The target is an addiction module toxin of the bacterial RelE/StbE family: MKVVWTEPARQDLRQIFEYIAEDSPKAASKLLSIIQERAVLLQDNPHMGRMGRVDGTRELVIAGTTYILPYRVKDNQIQILAVFHEARQWPETFELN

The starting design is an 88-residue minibinder: MSDEEGEILLKLFKKLVKEKDPKKQIKLLIKAYKKLKKFGDEKALYVVAILFEIFVPDVDLEKARKEFKDEDFEELAKAVEKLREQNQ

Backbone model:
Amino acid sequence: MKVVWTEPARQDLRQIFEYIAEDSPKAASKLLSIIQERAVLLQDNPHMGRMGRVDGTRELVIAGTTYILPYRVKDNQIQILAVFHEARQWPETFELN
Amino acid sequence: MSDEEGEILLKLFKKLVKEKDPKKQIKLLIKAYKKLKKFGDEKALYVVAILFEIFVPDVDLEKARKEFKDEDFEELAKAVEKLREQNQ
């Protein structure tokens, strides 16, 4: 089952990288690789994330960080909907394509 | 990963944000890939592949291989394909 990064999730990654890289470009780069490595685990374990706060979604907590990946399983894909810091206010719905 | 590699990746990122032409974005990615190869650090090269997928996810790699005809792009394209297969 393929992991697909939605455009909103890619934009979140861009924003997170930019924010961290102001202080440490090395730490920002390491975070991107950690997030990608953890997302890959969903391929073999699509339901390993907890039930999401938004209907029809699940949430993968990225161990060792403060980030969470809301995702859904649809069309034989794992669709990453966003990349959120755990303290961030969550939307009522995601843009789903 | 060294601080120097981190600076190369940050500079690449800033240029990618400003550039809207996918072909020019790929040229930026290739240029950074070439600089980072000199460090022998596979983690830095993996981050370039992640940035490729963040900024140019819809690019047809087969077409791009024919257009750029660059050995370092061939290596980057293989890394991107591996990343996509890991997501399979």

The site is a mostly helical face of the target, running from R10 to Q43, together with a few residues at its N-terminus. The binder meets it mainly through helices 1, 3 and 5. Every structure and outcome here is computed, so the verdicts reflect predictions and no affinity has been measured. Each variant is compared with the parent sequence, the best design up to that point.

What does Q86->R do in the binder's helix 5?

Result: The variant is level with the parent sequence in silico, and Q86 stays. Like glutamine, arginine rests against target V40 and makes a backbone hydrogen bond with Q43. The added charge finds no new partner.

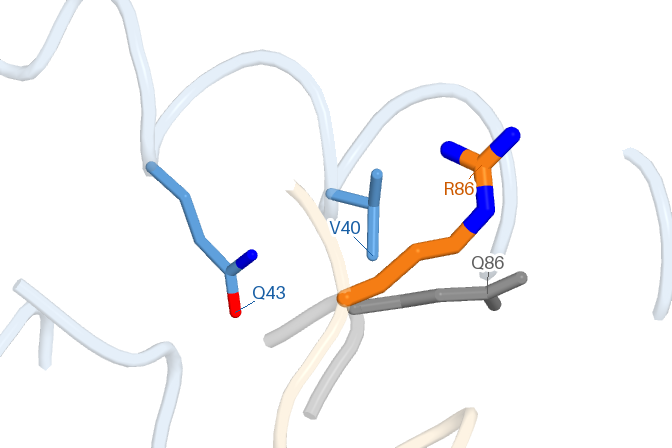
Q86->R beside target V40 and Q43; close-ups show the old side chain in gray, the new one in orange and target residues in blue. The close-ups each come from a single predicted structure, whose polar contacts are dashed; a bond that most other predictions lack is treated as absent in the text.

How does I54->S in helix 3 fare?

Result: It is a far poorer predicted binder and is discarded. Binder I54 nestles among target L13, R14 and L32, with a backbone hydrogen bond to R14. The serine variant cannot be placed reliably on the target, probably because so small and polar a side chain leaves the two leucines uncovered.

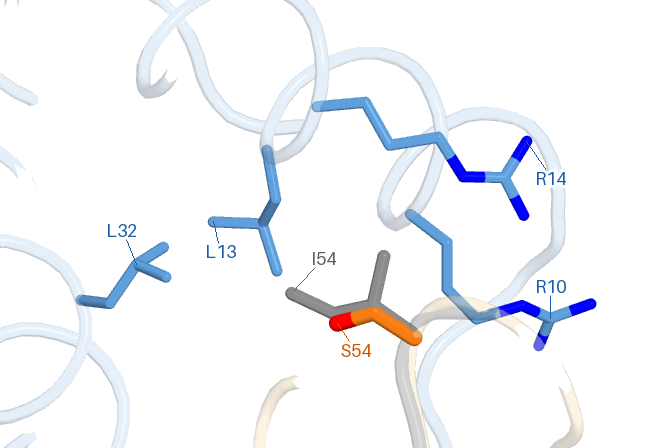
I54->S overlaid on the parent's pose, with target R10, L13, R14 and L32.

What if L9->W, L10->Y, I54->E and Q88->Y are made together?

Result: The combination underperforms badly in silico, and none of it is kept. In the parent, binder L10 contacts target P25, while L9 and Q88 only graze the target. The variant has no dependable docked structure. Putting a charge on I54's hydrophobic patch is a plausible cause, but the four edits cannot be separated.

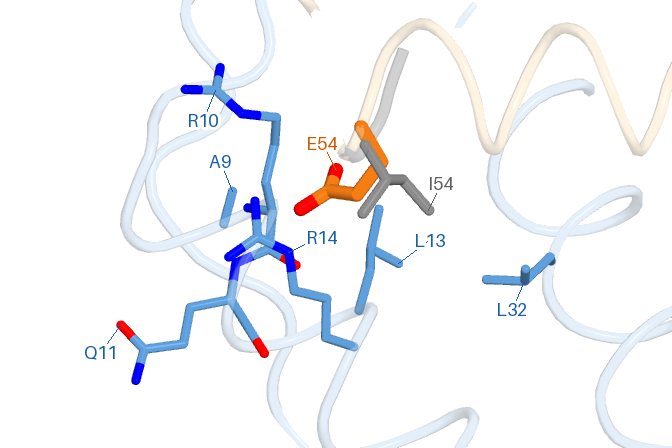
I54->E overlaid on the parent's pose, with target R10, L13, R14 and L32.

What comes of L51->D, also in helix 3?

Result: This is a much poorer predicted binder, so leucine remains. Binder L51 only brushes target L32, yet with aspartate the binding arrangement becomes uncertain. So light a contact hardly explains the loss. A carboxylate may be costly in these nonpolar surroundings, or may unsettle the helix.

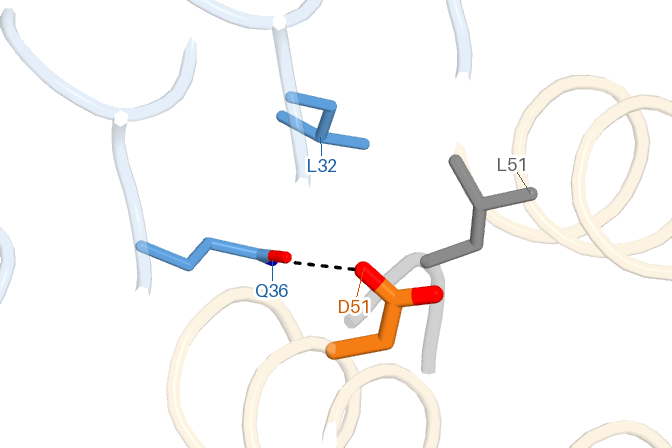
L51->D near target L32 and Q36.

And E85->D in helix 5?

Result: The prediction is essentially unchanged, and the edit is not adopted. Binder E85 skims target Q43, and the shorter aspartate has no consistent partner. That marginal contact seems to contribute little.

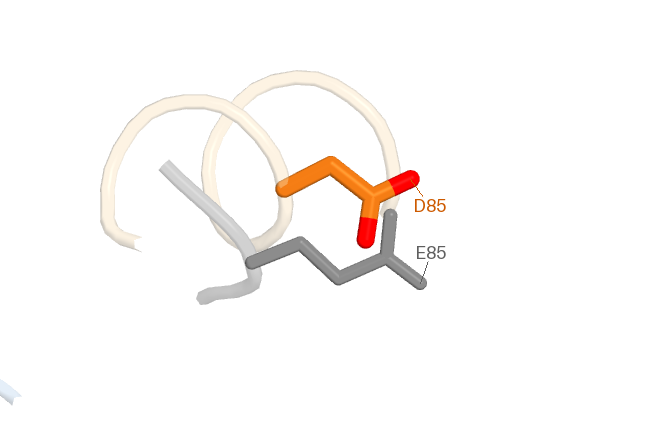
E85->D, with no target residue near enough to draw.

What does L10->Y in helix 1 do on its own?

Result: It outperforms the parent sequence by a wide margin in silico and becomes the new parent. Leucine contacts target P25, whereas tyrosine covers both P25 and A21. Its broad ring probably suits the shallow nonpolar surface formed by these small residues. The earlier four-edit variant gave no sign of this benefit.

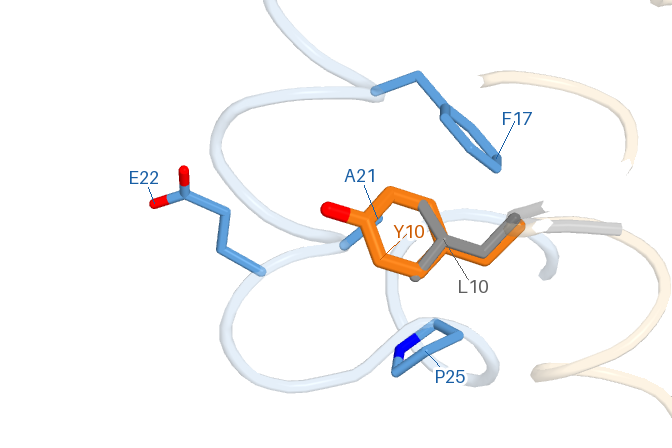
L10->Y with target F17, A21, E22 and P25.

How does N87->M, near the binder's C-terminus, compare?

Result: The variant is a poorer predicted binder and is set aside. In this parent, N87 lies only loosely by target M1, K2 and Q43. Methionine settles against target V3 and W5, with a hydrogen bond between its backbone and that of V3. The interface looks richer, so the contacts do not account for the decline.

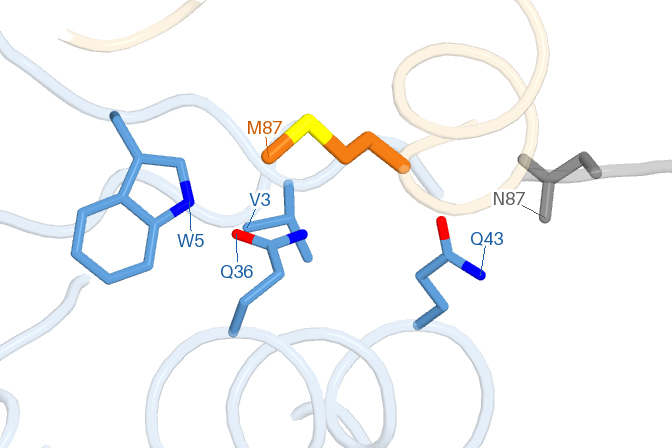
N87->M with target V3, W5, Q36 and Q43, the parent overlaid on the variant's pose.

What happens with F13->Y, K43->P, E53->M and P57->D at once?

Result: Together they underperform severely in silico, and all are dropped. In the parent, binder F13 lies against target R14, F17 and E18, and P57 against R10. Binder E53 grazes R10, and K43 has no lasting contact. The variant's placement is too uncertain to interpret. Proline could disrupt helix 3, but no single edit can be blamed.

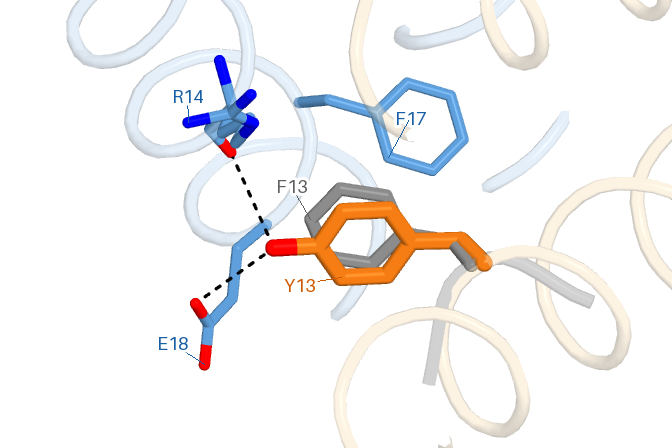
F13->Y, one of the four edits, with target R14, F17 and E18.

What about F13->Y alone?

Result: This too is a far poorer predicted binder, and F13 stays. Tyrosine keeps the ring's contacts with target R14, F17 and E18, and adds hydrogen bonds to E18 and the R14 backbone. Those contacts do not explain the drop. Perhaps the hydroxyl crowds the site or sheds water at a cost the new bonds cannot repay.

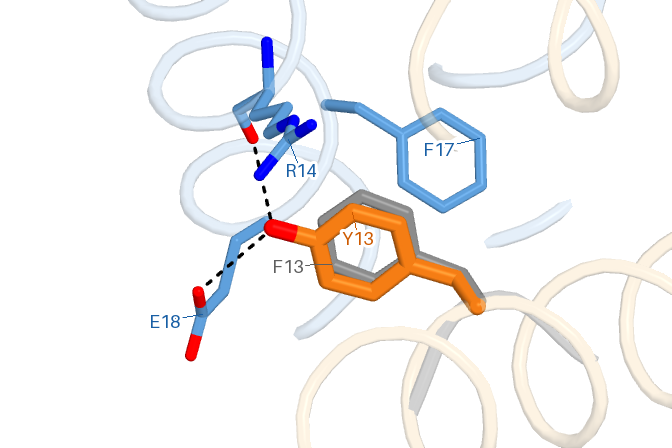
F13->Y with target R14, F17 and E18.

What is the effect of M1->Q at the binder's N-terminus?

Result: It underperforms in silico and is not retained. Binder M1 lies along target K26 and S29, which glutamine only brushes, and the salt bridge from binder D3 to K26 disappears. Methionine's nonpolar chain may hold this end of the binder against the hydrocarbon part of the lysine.

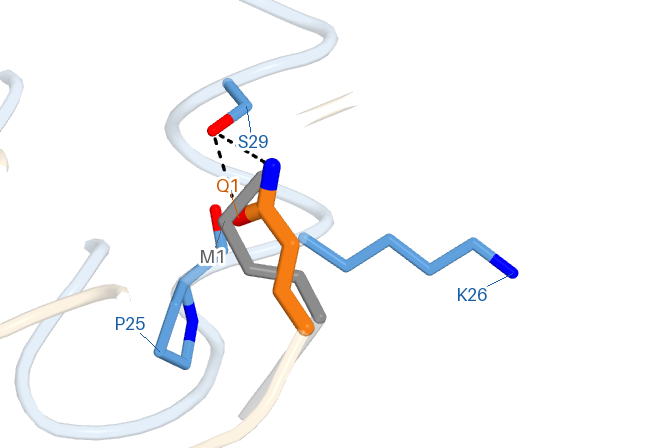
M1->Q with target P25, K26 and S29, the parent overlaid on the variant's pose.

How does Q86->S turn out?

Result: Serine gives a poorer predicted binder, so glutamine stays. The backbone hydrogen bond between binder Q86 and target Q43 gives way to a glancing contact. Since arginine was tolerated, a long side chain may help seat this end of helix 5, and serine also favors helices less.

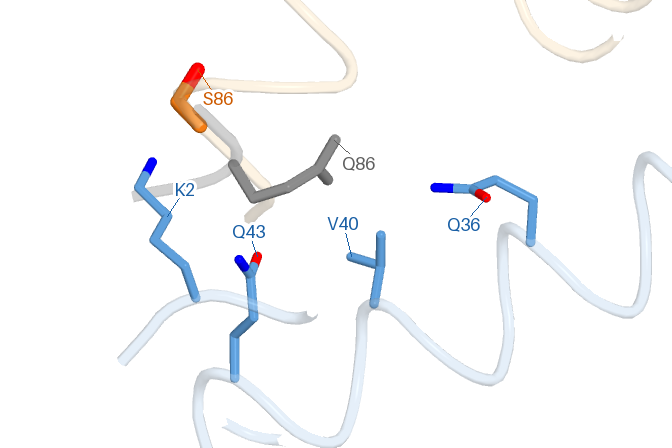
Q86->S with target K2, Q36, V40 and Q43.

What follows from K43->E in the binder's helix 3?

Result: The variant outperforms the parent sequence in silico, and the edit is carried forward alongside Y10. Lysine has no regular contact with the target, while glutamate comes lightly up to target K30 and S33. No salt bridge appears, but replacing a positive charge with a negative one near K30 probably improves the electrostatics.

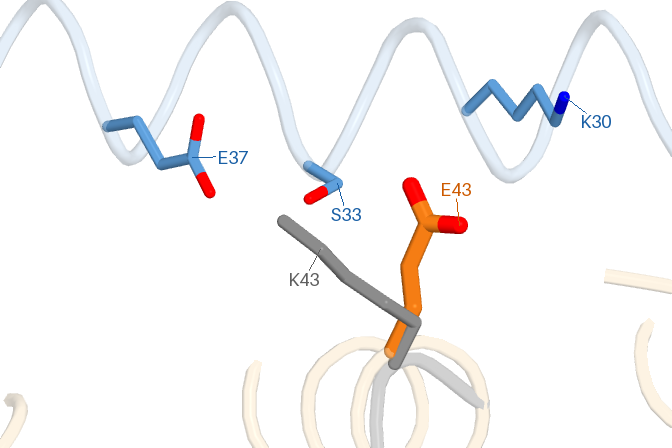
K43->E with target K30, S33 and E37.

How do F13->H, L51->M, D72->G and L83->I work as a set?

Result: They make a better predicted binder, and all four enter the parent sequence. Binder H13 keeps phenylalanine's contacts with target R14, F17 and E18. Binder M51 fits against target F17 and L32, where leucine only grazed L32. Binder I83 has less contact with target Q36 than leucine did, and position 72 stays clear of the target.

Elsewhere, binder Y10 reaches target E22, Q86 gains a backbone hydrogen bond with Q43, and N87 hydrogen-bonds to Q36, while Y46 loses touch with Q36. Flexible methionine may fill the nonpolar patch more fully, but the gain belongs to the set as a whole.

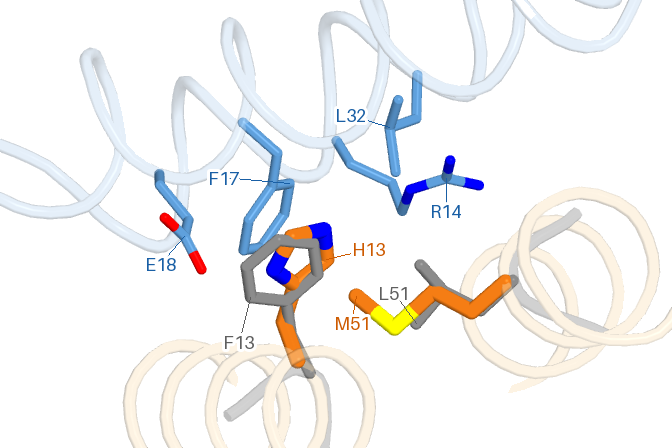
F13->H and L51->M with target R14, F17, E18 and L32.

What does H13->V do in this setting?

Result: It underperforms heavily in silico, and histidine remains. Valine still meets target R14 and F17 but no longer E18, and the binder shifts. Binder Y10 trades target A21 and E22 for E18, and the salt bridge from binder D3 to K26 breaks. New contacts from binder M1 to target P25 and from L9 to F17 do not compensate. Taken with the tyrosine result, this suggests that position 13 needs a flat ring of limited length.

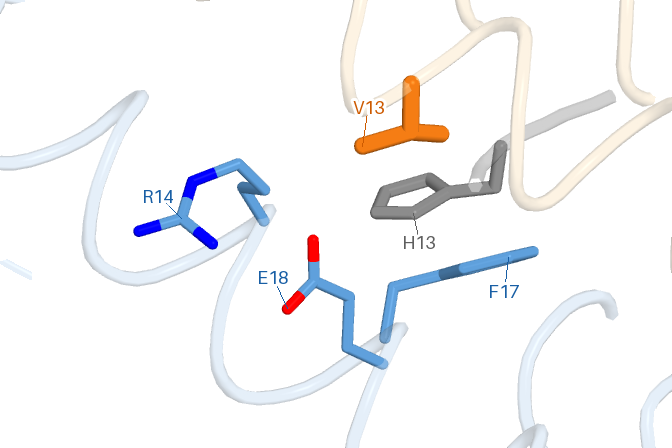
H13->V with target R14, F17 and E18.

Where does Q86->E leave the design?

Result: The two are about equal as predicted binders, and the parent is kept. Glutamate preserves the backbone hydrogen bond with target Q43 but gives up glutamine's hydrogen bond to Q36 and contact with V40. Binder H13 meanwhile gains a hydrogen bond to target E18. Across the variants at position 86, length appears to matter more than charge.

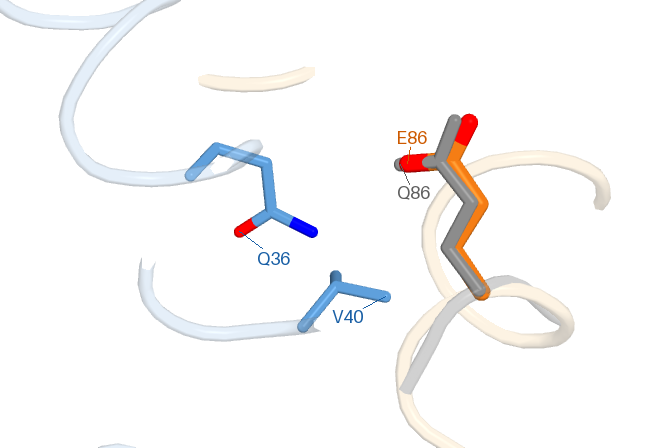
Q86->E with target Q36 and V40.

What does S2->D bring to the binder's N-terminal loop?

Result: It makes no appreciable difference in silico and is left out. Serine and aspartate both merely skim target K26, and binder Y10 loses its contact with target E22. A nearby opposite charge is apparently not enough, perhaps because binder D3 already pairs with that lysine.

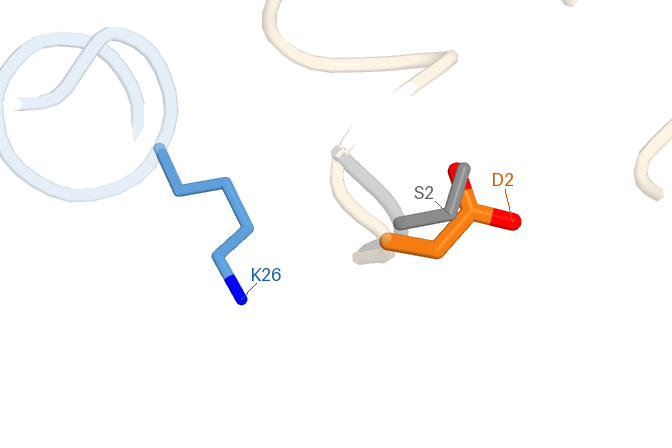
S2->D beside target K26.

The best design overall carries L10->Y, F13->H, K43->E, L51->M, D72->G and L83->I. It is a far better predicted binder than the starting design, and its interface is modelled with confidence.

Its sequence is: MSDEEGEILYKLHKKLVKEKDPKKQIKLLIKAYKKLKKFGDEEALYVVAIMFEIFVPDVDLEKARKEFKDEGFEELAKAVEKIREQNQ

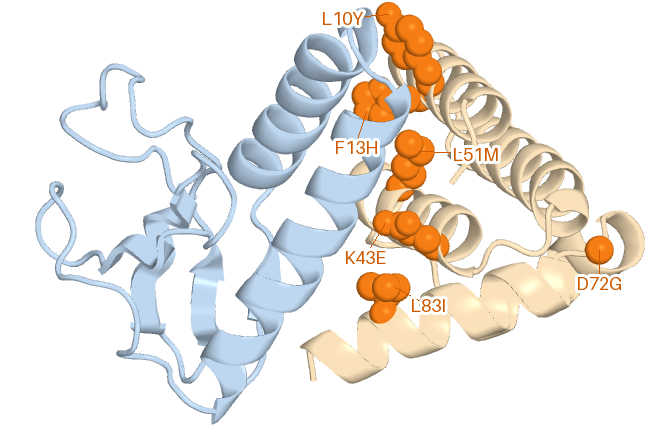
The final complex, with the target in pale blue, the binder in pale orange and the changed side chains as orange spheres.

What, then, does this target want from a binder?

The predictions favor a nonpolar center on helix 3. Binder I54 covers target L13, R14 and L32, supported by I50 against L32 and Q36, and by leucine or methionine at 51. Serine at 54 and aspartate at 51 are both to be avoided.

On helix 1, they favor tyrosine at 10 over target A21 and P25, the clearest single gain. Position 13, facing target R14, F17 and E18, does best with phenylalanine or histidine, and poorly with tyrosine or valine.

At the edges, the predictions prefer binder M1 and D3 beside target K26, and glutamate over lysine at binder position 43, near target K30. Near target Q36 and Q43, they favor a long polar side chain at 86 over serine, and asparagine at 87 over methionine. Extra contacts alone are a poor guide, since both Y13 and M87 add them and still give poorer predicted binders.